# Design review: a minibinder for a PqqD family protein

The starting design was a 90-residue minibinder that laid three strands and their connecting loops against a mostly beta-strand surface of its target, the HPr-rel-A system PqqD family protein from Sphingomonadaceae. All structures and binding outcomes here came from computation, not experiment.

Target sequence: MTTPTYSTDFPQSCRTHPIDGMTLVFHRPSGTTHFLDSPVPEMLALLADRPMDAARLTAALCARLALREDEEARAVVEARLAELVGVGLVQAR

Starting binder: MSRKEELLEKLRRLVKEYAKRKDPSILRGLLKLIAEAEASPEDLTGEFIRDGDVAWVVIRDESGRIVLASPIGEFESEEEARRILAEVSQ

Backbone model:
């Protein structure tokens, strides 16, 4: 089985507003509103730049946030990706 | 159902109705209901937020946590958004 590649139409599919240190996101295709906290907005920005699998996304995210790239970071990224796929903000192929 | 929950349900219905009909009179109804909630013993507060050509409604509980948020309009321009929200706010 190949590892999924993740992609997103963020930010073009969305309208956003910063509030309370988080980001309100309205997802036009689904008509849903989300409150997103770090590292989710950073993950979306990286995927908006190009599609990636979880390993590459973890590496890019950790570099961007000055975090150690370890098993815990990978697990967090994978959990957030599953949530984002579930609500339709990210697609897995 | 508590009085707070009933008020939030009314607010949610008005937000949905505005999204469907785009009638400015519904925005005035939303503002009126928020004002009534803020004047009562309910501890909800509400606000309209304009960010460019989009307006949002945000409702907070007594602790300041957001309990309802939604865009209420995507306008043709920032100028139009400003004008319409000023008009409905009196």

At the centre, binder W56 rested against target R15, T16, H17, L24 and F26. Smaller nonpolar side chains surrounded it, and salt bridges reached target R15, D20 and R28. Each variant made one change to the parent sequence, the best design up to that point.

## The arginine side of the site and the first helix

The change E74->D shortened a residue on the binder's third strand that formed salt bridges with target R15 and R28. The variant scored below the parent sequence. D74 only grazed target F26 and R28, suggesting that aspartate had the charge but lacked the reach.

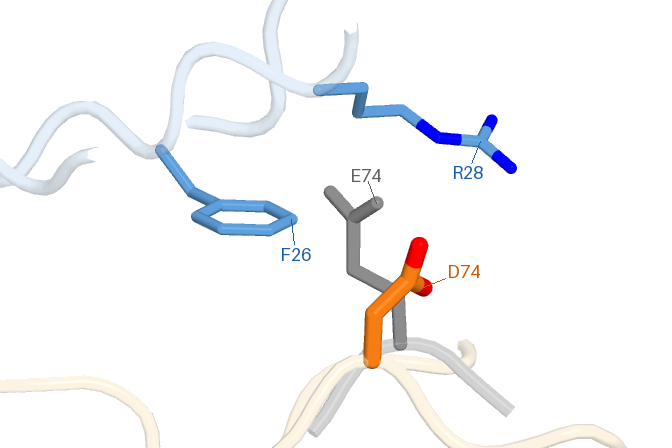
E74->D near target F26 and R28, with the old binder laid onto the new pose, the old side chain gray, the new one orange and target residues blue. The close-ups each come from a single predicted structure, whose polar contacts are dashed; the text counts only contacts that most of the models share.

On the second strand, V54->Q put a longer, polar side chain in place of a valine lying against target R15. By the model, binding became less likely. No reliable pose emerged, though losing a good strand-forming residue may have contributed.

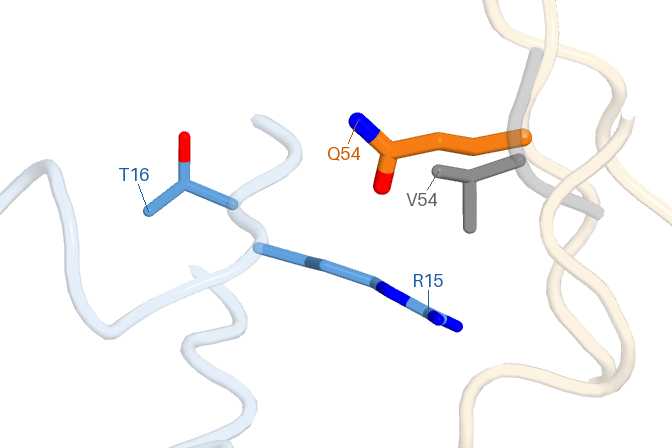
V54->Q with target R15 and T16.

L14->F enlarged a residue in the binder's first helix that had no lasting contact with the target. It scored about level with the parent sequence and was not kept. F14 also stayed out of the interface, which probably explains the indifference.

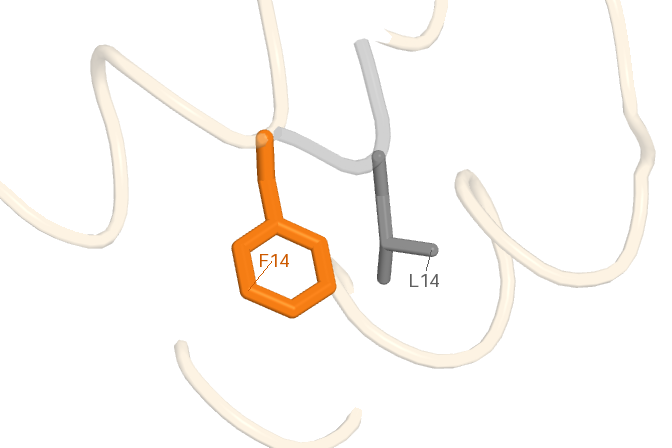
L14->F, with no target residue near enough to draw.

## The first and second strands

R60->Y exchanged the second-strand arginine that paired with target D20 for an uncharged aromatic residue. This variant was far less likely to bind, by the model. Its placement was uncertain, but tyrosine cannot form a salt bridge, a plausible reason for the drop.

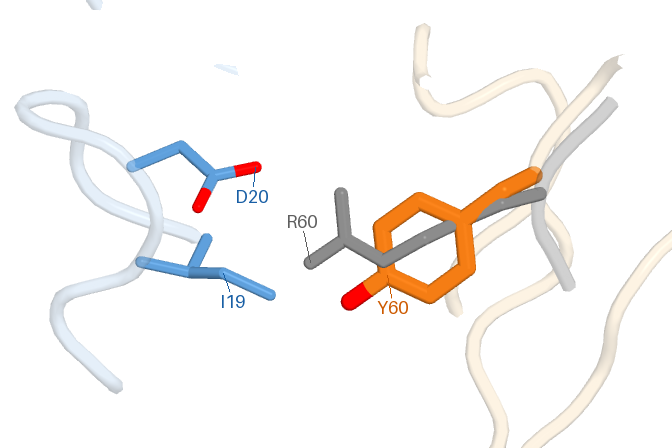
R60->Y with target I19 and D20.

A55->L added bulk at a second-strand position that made no consistent target contact. The variant scored above the parent sequence and replaced it, so L55 was carried forward. The leucine made no consistent contact either, leaving the gain unexplained by the interface. It may have improved packing within the binder.

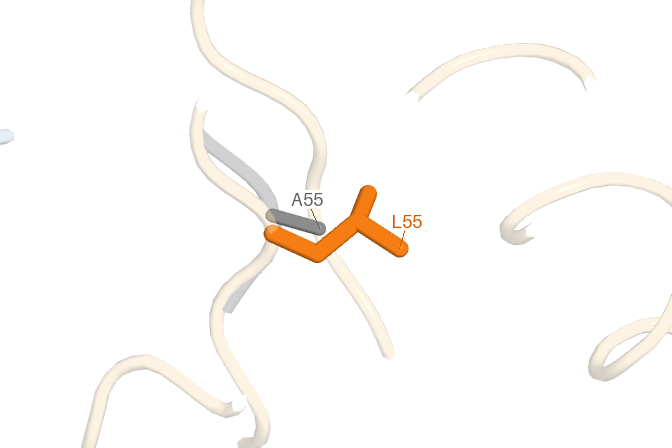
A55->L, with no target residue within drawing range.

On the first strand, D51->E lengthened an aspartate that both hydrogen-bonded to target H17 and nestled against it. The result fell far below the parent sequence. E51 kept the hydrogen bond but lost the packing, so the close fit of the shorter side chain appeared to matter.

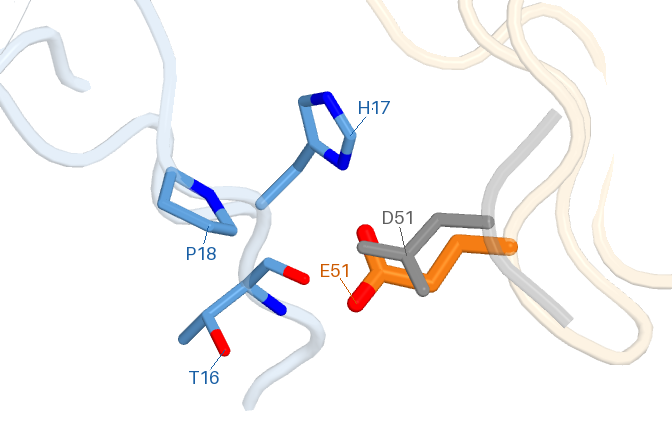
D51->E with target T16, H17 and P18.

## The nonpolar patch and its charged borders

I66->S placed a small polar residue at a binder loop position that had covered target I19 and F35. The model rated binding far less likely. It found no dependable pose; presumably serine could not replace isoleucine's hydrophobic contact.

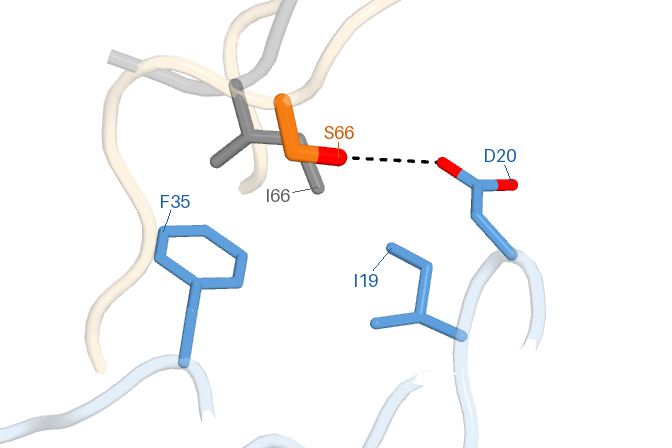
I66->S with target I19, D20 and F35.

V58->M swapped a second-strand valine touching target I19 for a longer, flexible side chain. This scored below the parent sequence. M58 still met I19 but gained no new partner, so the extra flexibility may have been a cost without a return.

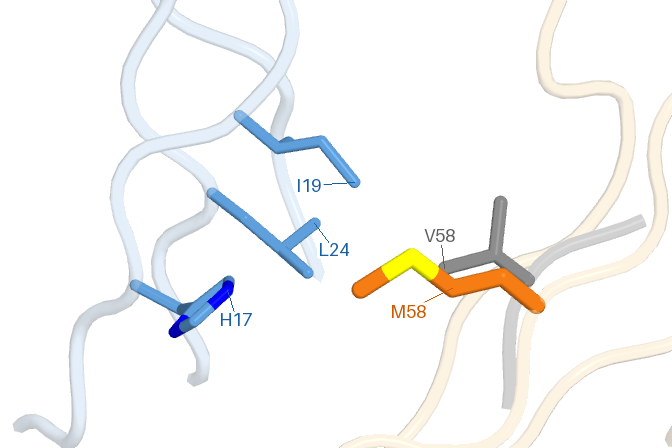
V58->M with target H17, I19 and L24.

In the loop between the first two strands, D53->L removed a carboxylate paired with target R15. The variant was less likely to bind, by the model. L53 found no stable contact, pointing to the lost salt bridge as the likely cause.

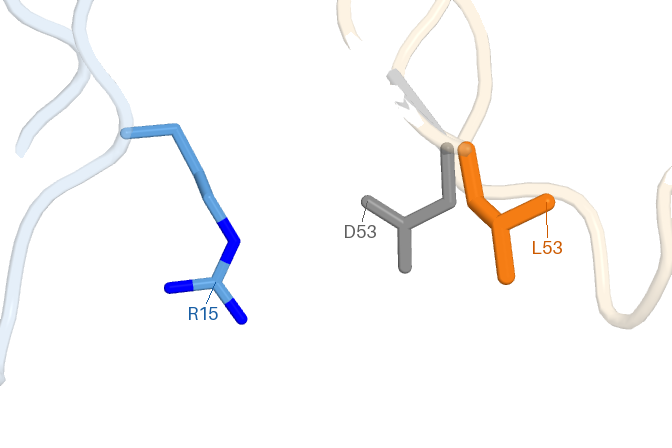
D53->L with target R15.

A69->L enlarged a third-strand alanine that sat against target L24. It scored far below the parent sequence. The complex could not be placed with confidence, and one reading is that leucine was too large for the gap between the two proteins.

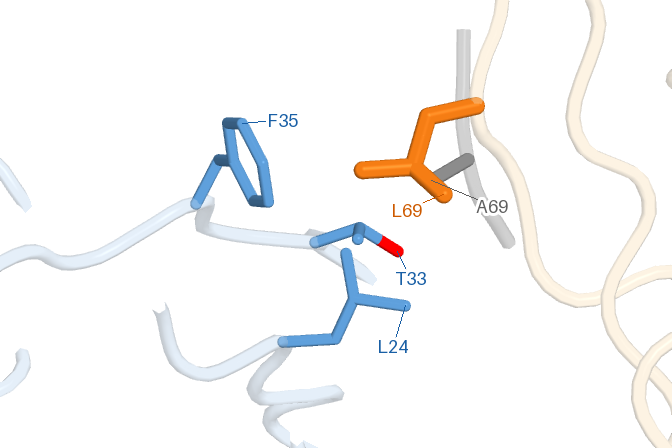
A69->L with target L24, T33 and F35.

V58->W brought a large aromatic ring system to the valine position facing target I19. Binding became far less likely, by the model. W58 reached target H17, I19 and L24, while binder I49 lost its contact with H17. Together with the methionine result, this suggested a space suited to a compact residue, where touching more of the target did not compensate for crowding.

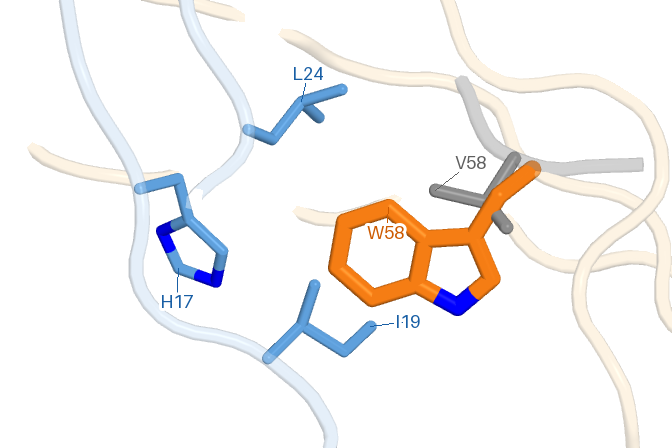
V58->W with target H17, I19 and L24.

R60->N substituted a short, neutral amide for the arginine bridging to target D20. The variant landed far below the parent sequence. As with tyrosine, no trustworthy pose resulted, and the missing positive charge was again a likely factor.

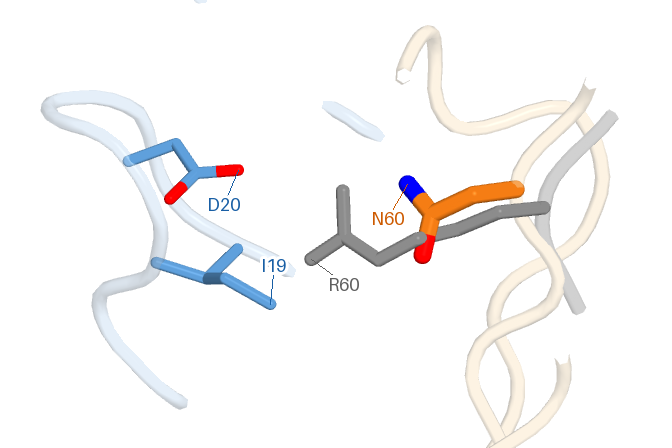
R60->N with target I19 and D20.

R60->H offered target D20 an imidazole ring in place of the same salt-bridging arginine. It scored below the parent sequence, though less severely than the tyrosine and asparagine variants. H60 only brushed D20. Histidine is shorter than arginine and mostly uncharged at neutral pH, so all three results fitted a preference for a long, positive side chain.

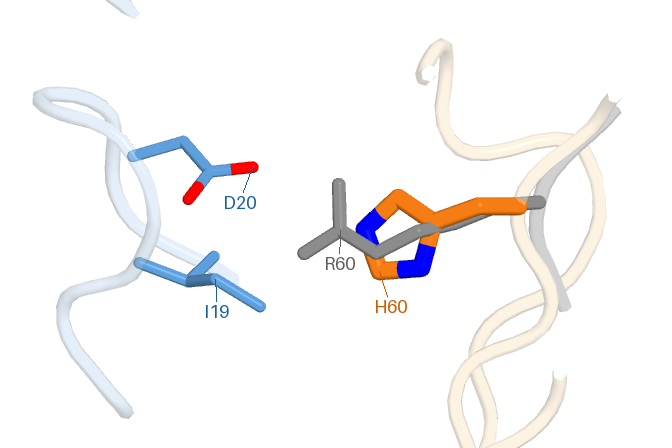
R60->H with target I19 and D20.

## The first helix and first strand

Y18->N replaced a bulky aromatic residue in the binder's first helix, one without persistent target contact, with a small polar one. By the model, this variant was more likely to bind, and it became the parent sequence, carrying both N18 and L55.

N18 itself stayed off the target, but contacts appeared further along the binder. Binder D23 formed a salt bridge with target R28, S25 leaned on that same arginine, and binder I26 met target F26. Removing the tyrosine may have let the loop and second helix settle closer to the target.

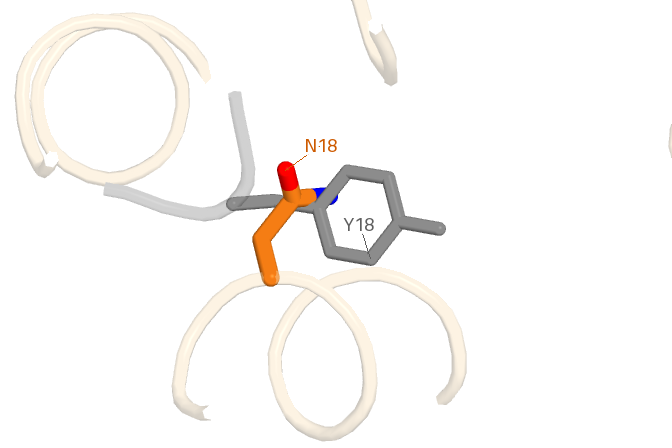
Y18->N, with the old binder laid onto the new pose and no target residue close enough to show.

I49->L altered the branching of a first-strand residue resting on target H17. The model saw little difference, and the parent sequence was retained. L49 still touched H17, although a hydrogen bond from binder K32 to the backbone of target S30 disappeared. Either aliphatic shape seemed adequate beside the histidine.

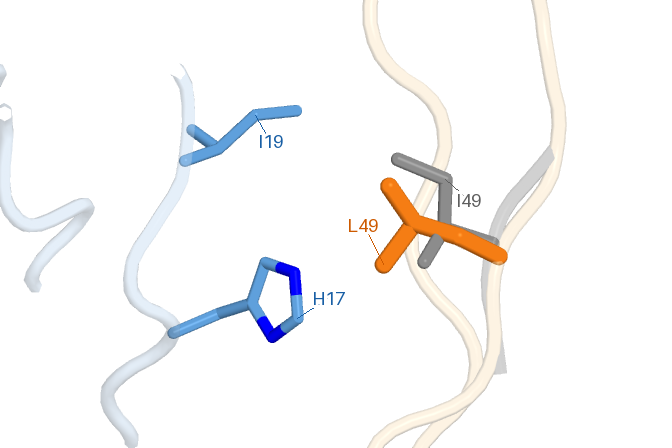
I49->L with target H17 and I19.

D51->R reversed the charge of the aspartate that lay against target H17 and hydrogen-bonded to it. The variant scored below the parent sequence. R51 contacted target H17 and P18 and hydrogen-bonded to the backbone of T16, while binder S25 gained a hydrogen bond to the backbone of target R28.

However, the hydrogen bond to H17 was gone. So were those from binder R28 to the backbone of target P29, and from binder K32 to target T32 and the S30 backbone. These losses probably outweighed the gains, and as with glutamate, a longer residue seemed to fit less well.

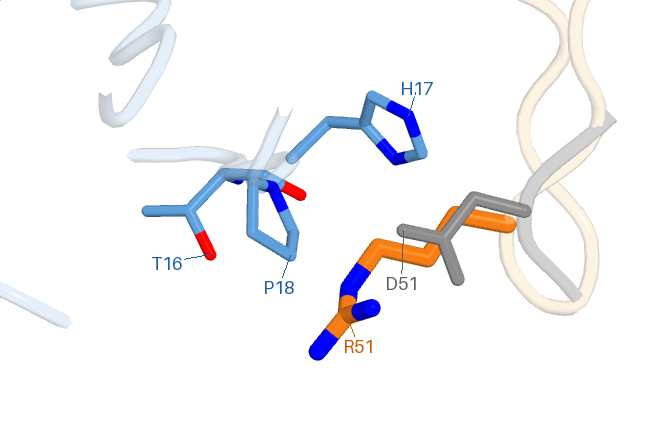
D51->R with target T16, H17 and P18.

## The whole interface

The best design combined A55->L and Y18->N. It scored far above the starting design, and its interface was predicted with confidence. Neither changed residue held a contact with the target, yet the interface now extended to the binder's second helix and the loop before it. Binder A69 also touched target F35 and made a backbone hydrogen bond to T33, while V54 no longer lay against target R15.

Final binder: MSRKEELLEKLRRLVKENAKRKDPSILRGLLKLIAEAEASPEDLTGEFIRDGDVLWVVIRDESGRIVLASPIGEFESEEEARRILAEVSQ

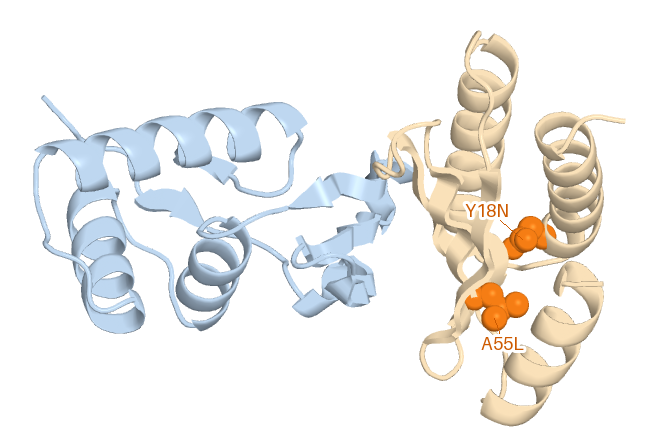
The final complex, with the target pale blue, the binder pale orange and the side chains changed by Y18->N and A55->L as orange spheres.

The predictions favored a closely fitted nonpolar centre over target I19, L24, F26 and F35: a compact valine at binder position 58, a small alanine at 69 and a hydrophobic isoleucine at 66. Binder W56 and P71 completed that surface, though neither was varied. Target H17 was best served by a short aspartate at binder position 51, with isoleucine or leucine at 49.

Around the centre, the model preferred complementary charges with enough reach: binder R60 for target D20, binder D53 for target R15, and binder E74 for target R15 and R28. The favored design also engaged target F26, R28 to S30 and T32 through binder D23 and the second helix, which made positions outside the interface worth exploring. The predictions argued against adding bulk at binder positions 58 or 69, lengthening 51, shortening 74, making 54 or 66 polar, and removing the charge at 53 or 60.